The target was a WXG100 family type VII secretion target from Brachybacterium endophyticum.

Target sequence: MDVEQVQQIAKQLSDAAEDITTIEKDLTSGLRDVDWEGPDADDFRGTWESDVVPALQQIMKAVEALGSSAAKNASEQAAVSSH

Starting antibody Fv, numbered sequentially along each chain: VH: QVQLQESGPGLVAPSQSLSITCTVSGFSLSSQAVNWVRQPPGKGLEWLGMIWRNGDTNYNSALKSRLSISKDNSKSQVFLKMNSLHTDDTARYYCARLDLWVMDYWGQGTTVTVSS VL: DIVLTQSPASLSASVGETVTITCRASGNIFLHLAWYQQKQGKSPQLLVYYADDLGDGVPSRFSGSGSGTQYSLKINSLQPDDFGSYYCQHMSPISTFGGGTKLEIK

All structures and outcomes here were predicted computationally, and none was tested by experiment.

The first mutant combined heavy Trp52 to Gln, heavy Arg53 to Thr, light Asp52 to Glu and light Asp53 to Tyr. It was predicted to be damaging, so the starting design remained the parent sequence, the best design so far. Heavy Gln52 only grazed target Ser50, and heavy Thr53 lost the arginine's contacts with target Asp43, Gly46 and Thr47. Light Glu52 kept its salt bridge to target Lys25, while light Tyr53 traded its own for packing and a hydrogen bond to target Asp26. The heavy-chain losses may have mattered, but no edit was isolated.

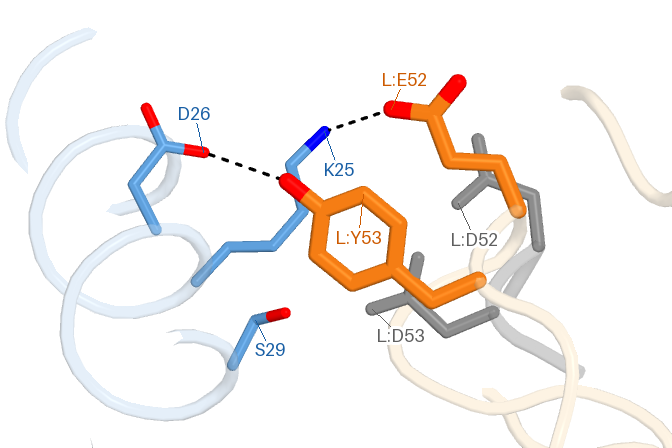
Light Asp53 to Tyr and Asp52 to Glu, with old side chains gray, new ones orange, and target Lys25, Asp26 and Ser29 blue. Each close-up shows one of several predicted models, with close polar atoms joined by dashes; the discussion ignores those that don't recur across predictions.

Heavy Ser31 to Leu together with heavy Trp52 to Lys was predicted to be tolerated, and the parent sequence stayed as it was. Where the serine had just reached target Asp42, the leucine lay against Pro39, Asp42 and Asp43. The lysine gave up the tryptophan's contacts with target Glu49 and Ser50, so a gain in one loop may have offset a loss in the other.

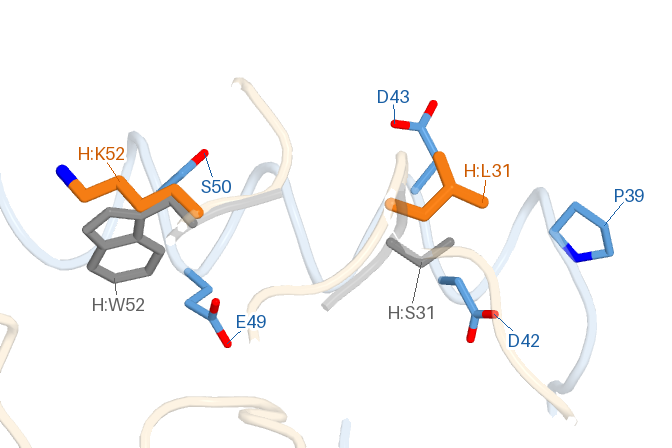
Heavy Ser31 to Leu and Trp52 to Lys, with target Pro39, Asp42, Asp43, Glu49 and Ser50.

Light Asp53 to Glu came out as neutral in the prediction and was not kept. The longer acid preserved the salt bridge to target Lys25 and rested against that residue, but lost the hydrogen bond to target Ser29. That bond appeared dispensable when the charge was retained.

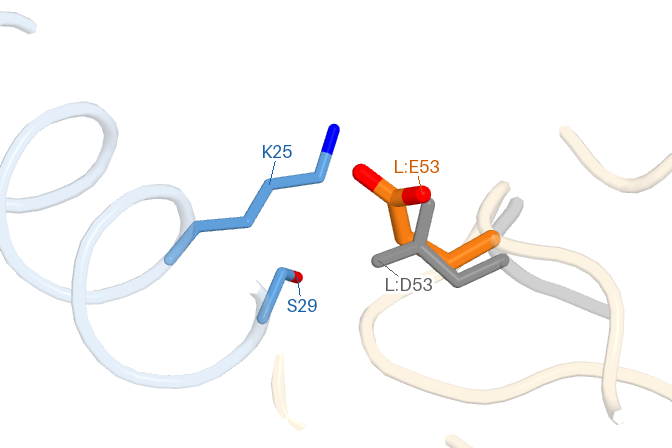
Light Asp53 to Glu beside target Lys25 and Ser29.

Changing heavy Leu100 to Gln was predicted to be tolerated, without displacing the parent sequence. The glutamine still touched target Thr28 and Arg32, and exchanged the contact with target Leu31 for a hydrogen bond to the backbone of target Arg45. Its own backbone stayed bonded to target Glu49, though no longer to Arg32. An uncharged polar side chain of similar size could apparently stand in here.

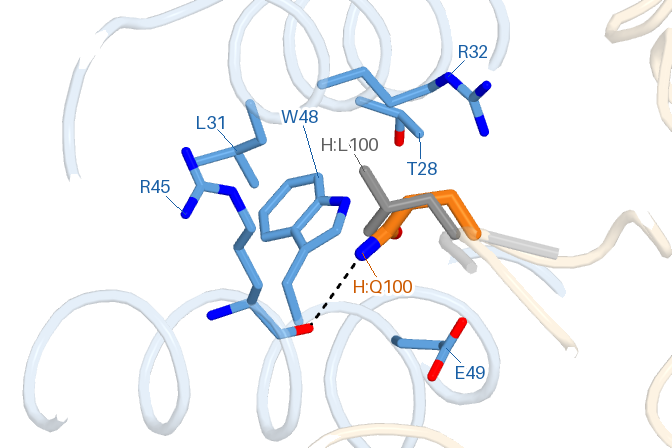
Heavy Leu100 to Gln among target Thr28, Leu31, Arg32, Arg45 and Glu49.

A mutant carrying heavy Leu100 to Gln, heavy Trp101 to Leu, heavy Met103 to Leu and light Met91 to Ser was predicted to be tolerated and was not carried forward. Heavy Gln100 and Leu101 both kept backbone hydrogen bonds to target Glu49, and the latter met target Thr28 and Val53. Heavy Leu103 and light Ser91 made no lasting contact. The result suggested that this loop did not depend on the large tryptophan ring.

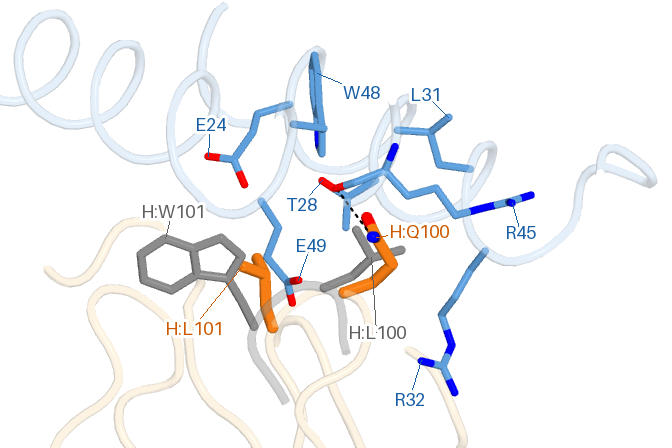
Heavy Leu100 to Gln and Trp101 to Leu, with target Thr28, Arg32 and Glu49.

Heavy Ser31 to His, heavy Leu98 to His, light Leu31 to Asp and light His32 to Leu were together predicted to be severely damaging and were dropped. The mutant could not be placed reliably on the target, so its contacts were unknown. In the parent sequence, light His32 had hydrogen-bonded to target Glu24 and Gln57, which a leucine side chain cannot do, and light Leu31 had rested on target Thr21. Either loss could have contributed, as could the heavy edits.

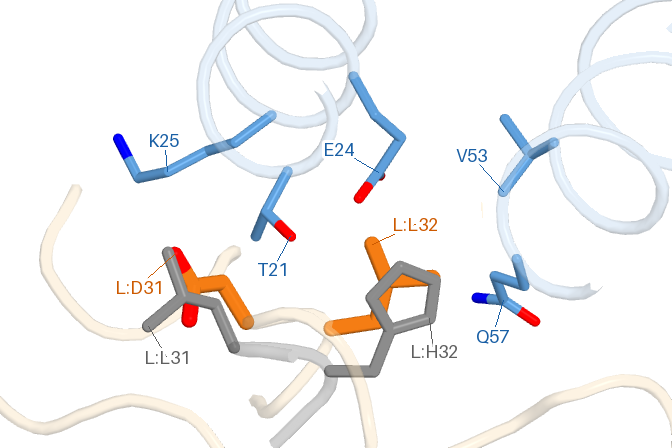
Light His32 to Leu and Leu31 to Asp, with target Thr21, Glu24 and Gln57.

For light Phe30 to Lys, the predicted effect was damaging, and the phenylalanine stayed. Its ring had spanned target Thr21, Met60, Lys61 and Glu64. The lysine formed a salt bridge to target Glu64 but otherwise kept only Met60, and light Asn28 also parted from target Glu64. A charge pair seemed a poor substitute for broad packing across these helices.

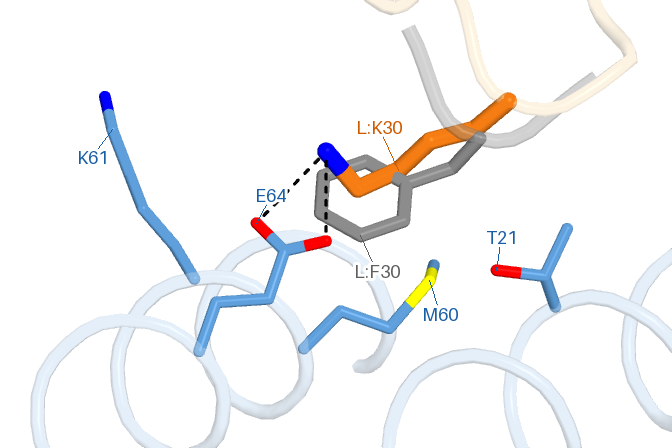
Light Phe30 to Lys against target Thr21, Met60, Lys61 and Glu64.

Heavy Leu98 to Met was predicted to be advantageous and entered the parent sequence. Both side chains lay against target Glu49. Elsewhere, heavy Ser31 settled onto target Asp42, while light His32 lost its packing with target Glu24. The flexible, unbranched methionine may have fitted more easily, but the contacts did not clearly explain the gain.

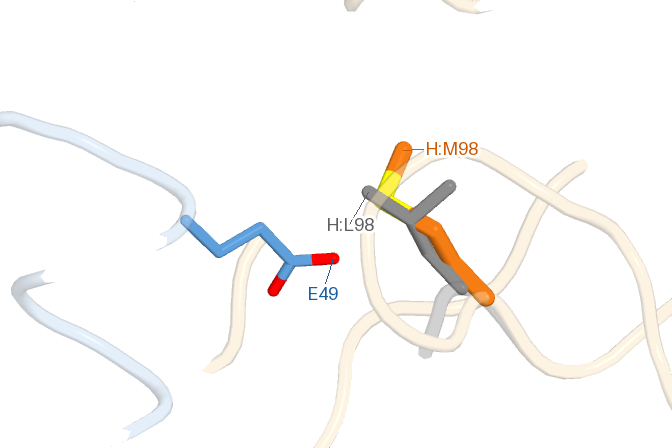
Heavy Leu98 to Met next to target Glu49.

At the same position, heavy Met98 to Arg was predicted to be damaging, so methionine was retained. The arginine kept the contact with target Glu49 and added a salt bridge to it, which made the result hard to explain from contacts alone. Partly burying a bulky charged group may have cost more than the pairing returned.

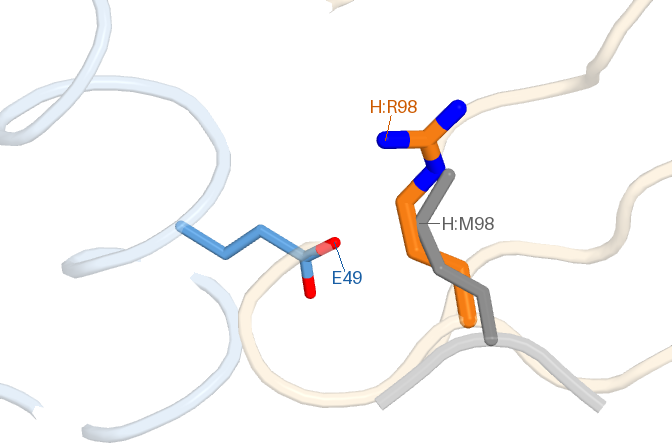
Heavy Met98 to Arg next to target Glu49.

The next mutant joined heavy Leu100 to Gly, heavy Trp101 to Ile, light Phe30 to Leu and light Tyr50 to Val. Predicted to be highly damaging, it gave no dependable binding arrangement and was discarded. Every edit shrank an interface side chain. Glycine had nothing to set against target Thr28 and Arg32, and valine lacked the hydroxyl with which light Tyr50 could hydrogen-bond to target Glu24 and Thr28. The harm could not be assigned to any one change.

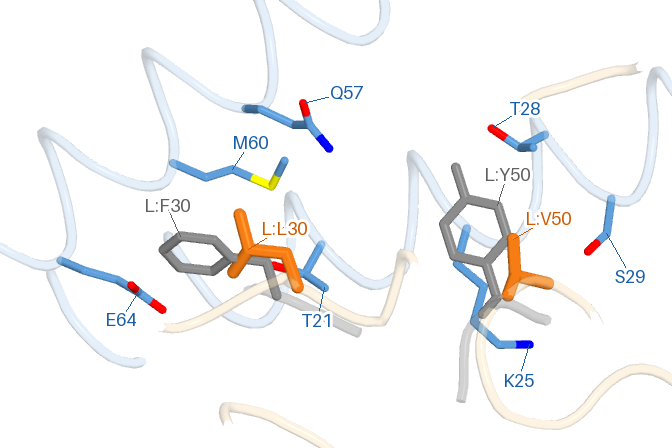
Light Phe30 to Leu and Tyr50 to Val, with target Thr21, Lys25, Thr28, Met60 and Glu64.

Pairing heavy Arg53 to Phe with heavy Val102 to Leu was predicted to be advantageous, and both joined the parent sequence. The phenylalanine gave up a salt bridge to target Asp43 and lay over Gly46 and Thr47, where glycine's lack of a side chain plausibly left room for a flat ring. The leucine pressed against target Arg32, which valine had scarcely reached, while heavy Asp99 lost its bonds to that arginine. Packing seemed to outweigh the lost charge pairs, though neither edit was tested alone.

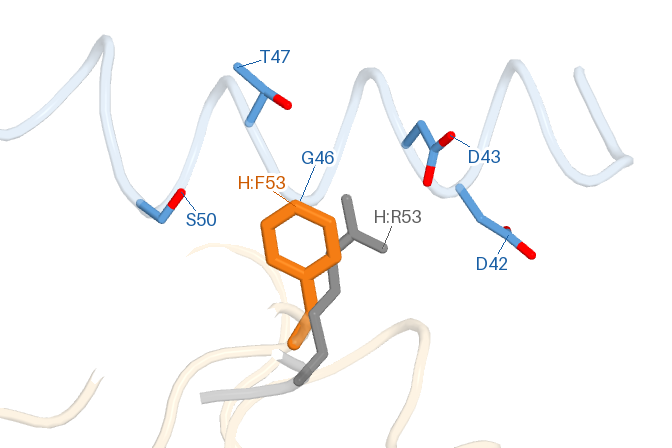
Heavy Arg53 to Phe near target Asp43, Gly46 and Thr47.

Light Ser92 to Ile had a damaging predicted effect and was left out. The serine had only brushed target Gln57, whereas isoleucine contacted Val53, Pro54 and Gln57. However, light Met91 lost its backbone hydrogen bond to target Gln57, and light His32 came away from target Met60. The extra bulk may have displaced neighbours that were already well seated.

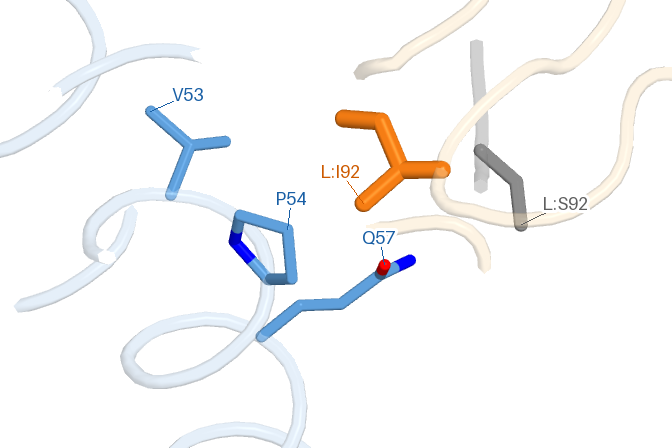
Light Ser92 to Ile with target Val53, Pro54 and Gln57.

Heavy Trp52 to His, heavy Asp99 to Tyr, light Asp52 to Glu and light Met91 to Ser made a mutant predicted to be strongly damaging, and the parent sequence stood. The tyrosine gained hydrogen bonds to target Arg32 and Arg45. Against that, heavy His52 no longer reached target Glu49, light Glu52 lost the salt bridge to target Lys25, and light Ser91 lacked the backbone bond to target Gln57. These scattered losses may have added up.

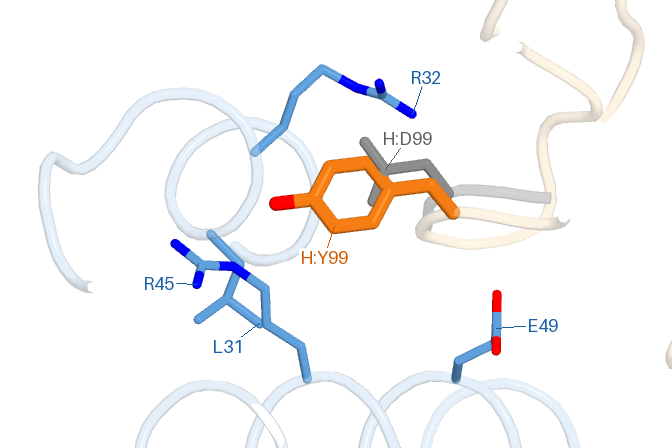
Heavy Asp99 to Tyr among target Leu31, Arg32, Arg45 and Glu49.

Heavy Asp99 to His, heavy Trp101 to Ile, light Asp52 to Tyr and light Pro93 to Asn were jointly predicted to be advantageous, and this mutant became the parent sequence. Heavy His99 touched the target only faintly, as the aspartate had. Heavy Ile101 kept the backbone bond to target Glu49 and the packing with Glu49 and Val53, but lost Pro54. Light Asn93 met target Pro54 as the proline had, while light Tyr52 gave up the salt bridge to target Lys25. With contacts mostly lost, the improvement went unexplained.

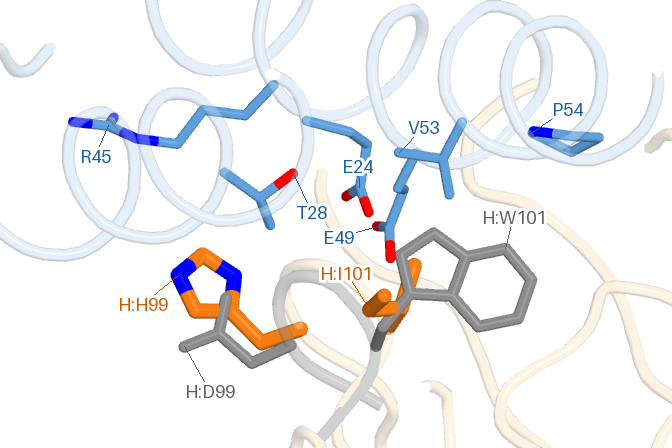
Heavy Trp101 to Ile and Asp99 to His, with target Arg45, Glu49, Val53 and Pro54.

The combination of heavy Phe53 to Tyr, heavy His99 to Tyr, heavy Leu102 to Ile and light Phe30 to Tyr was predicted to be severely damaging and was not adopted. The edited positions kept their packing, and each tyrosine added a hydrogen bond: heavy Tyr53 to target Thr47, heavy Tyr99 to target Arg45, and light Tyr30 to the backbone of target Met60. These contacts did not account for the outcome. Heavy Tyr99 had now appeared in two mutants that fared very poorly, but never alone.

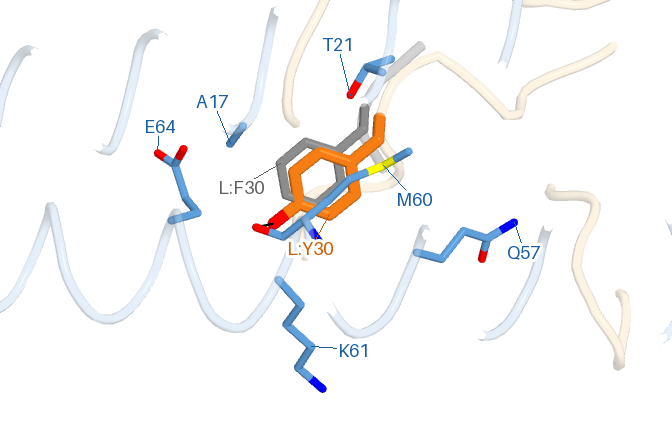
Light Phe30 to Tyr against target Thr21, Met60, Lys61 and Glu64.

On its own, heavy Leu100 to Asp was predicted to be highly damaging, and leucine was kept. The aspartate made a salt bridge to target Arg32, but lost the contacts with target Leu31 and Arg45 and sat close to the negative charge of target Glu49. Heavy Ile101 lost its backbone bond to that glutamate, and heavy Leu102 came off target Arg32. Since glutamine had been tolerated in an earlier parent sequence, charge repulsion was a likelier cause than polarity itself.

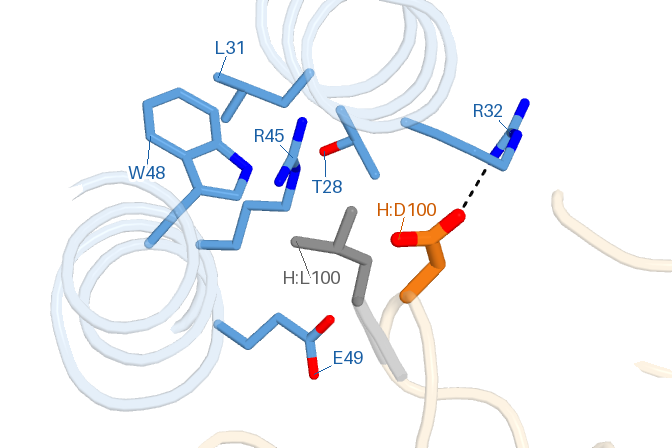
Heavy Leu100 to Asp among target Leu31, Arg32, Arg45 and Glu49.

With light Ser92 to Asn, the predicted effect was damaging, so serine stayed. The asparagine made fuller contact with target Gln57, while light Phe30 lost touch with target Thr21. A polar and a nonpolar replacement had now both fared worse than serine, pointing to size as the likely constraint.

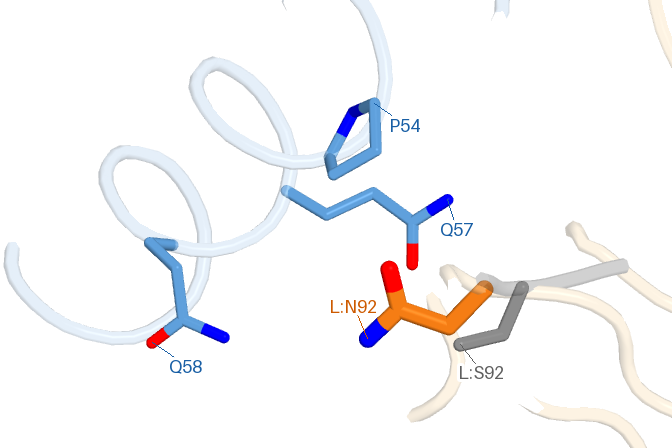
Light Ser92 to Asn with target Pro54, Gln57 and Gln58.

Heavy Phe53 to Arg plus light Asn93 to Ala was predicted to be strongly damaging and was set aside. The antibody shifted on the target, and the arginine formed salt bridges with target Asp15 and Asp19, away from the phenylalanine's site at Gly46 and Thr47. Light Ala93 lost target Pro54, and heavy Leu102 lost target Arg32. Arginine had occupied the original site in the starting design, so the shift probably depended on other changes as well.

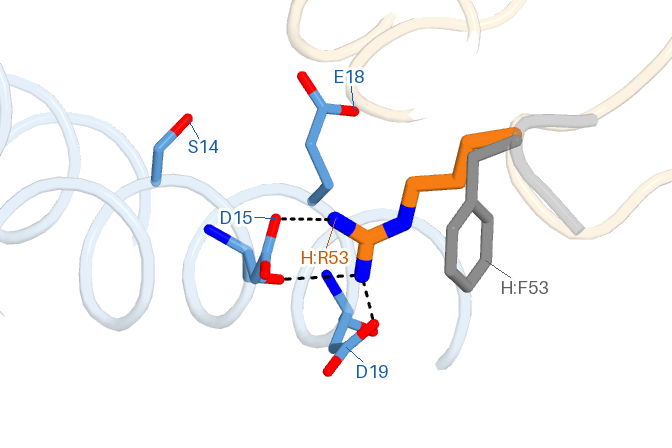
Heavy Phe53 to Arg with target Asp15, Glu18 and Asp19, the old binder laid onto the new pose.

The best design overall carried heavy Arg53 to Phe, Leu98 to Met, Asp99 to His, Trp101 to Ile and Val102 to Leu, with light Asp52 to Tyr and Pro93 to Asn. Together these were predicted to be highly advantageous over the start, and the interface was modelled with confidence.

Final sequence: VH: QVQLQESGPGLVAPSQSLSITCTVSGFSLSSQAVNWVRQPPGKGLEWLGMIWFNGDTNYNSALKSRLSISKDNSKSQVFLKMNSLHTDDTARYYCARMHLILMDYWGQGTTVTVSS VL: DIVLTQSPASLSASVGETVTITCRASGNIFLHLAWYQQKQGKSPQLLVYYAYDLGDGVPSRFSGSGSGTQYSLKINSLQPDDFGSYYCQHMSNISTFGGGTKLEIK

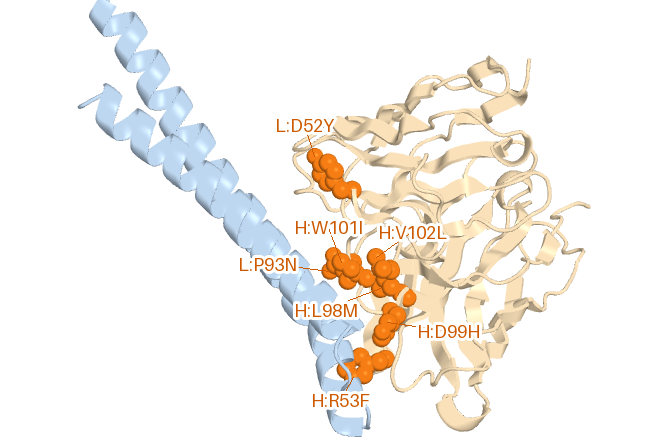
The whole final complex, with the target pale blue, the binder pale orange and side chains that differ from the start as orange spheres.

In the heavy chain, the predictions favored backbone hydrogen bonds from positions 100 and 101 to target Glu49, surrounded by uncharged side chains. Heavy Leu100 lay against target Leu31, Arg32 and Arg45, heavy Ile101 against target Val53, and heavy Leu102 against target Arg32. Methionine was preferred to leucine or arginine at heavy 98. The rings of heavy Trp52 and Phe53 covered target Gly46, Thr47, Glu49 and Ser50, although support for heavy Phe53, Ile101 and Leu102 came only from combined edits.

In the light chain, they favored phenylalanine at 30 across target Thr21, Met60, Lys61 and Glu64, and a small serine at 92. The best design also kept hydrogen bonds from light His32 and Tyr50 to target Glu24, and from light His32 and the Met91 backbone to target Gln57. Either acid at light 53 could pair with target Lys25.

The predictions disfavored negative charge at heavy 100, positive charge at heavy 98 or light 30, added bulk at light 92, and shrinking several interface side chains at once. A new salt bridge or hydrogen bond was not, by itself, a sign of better predicted binding.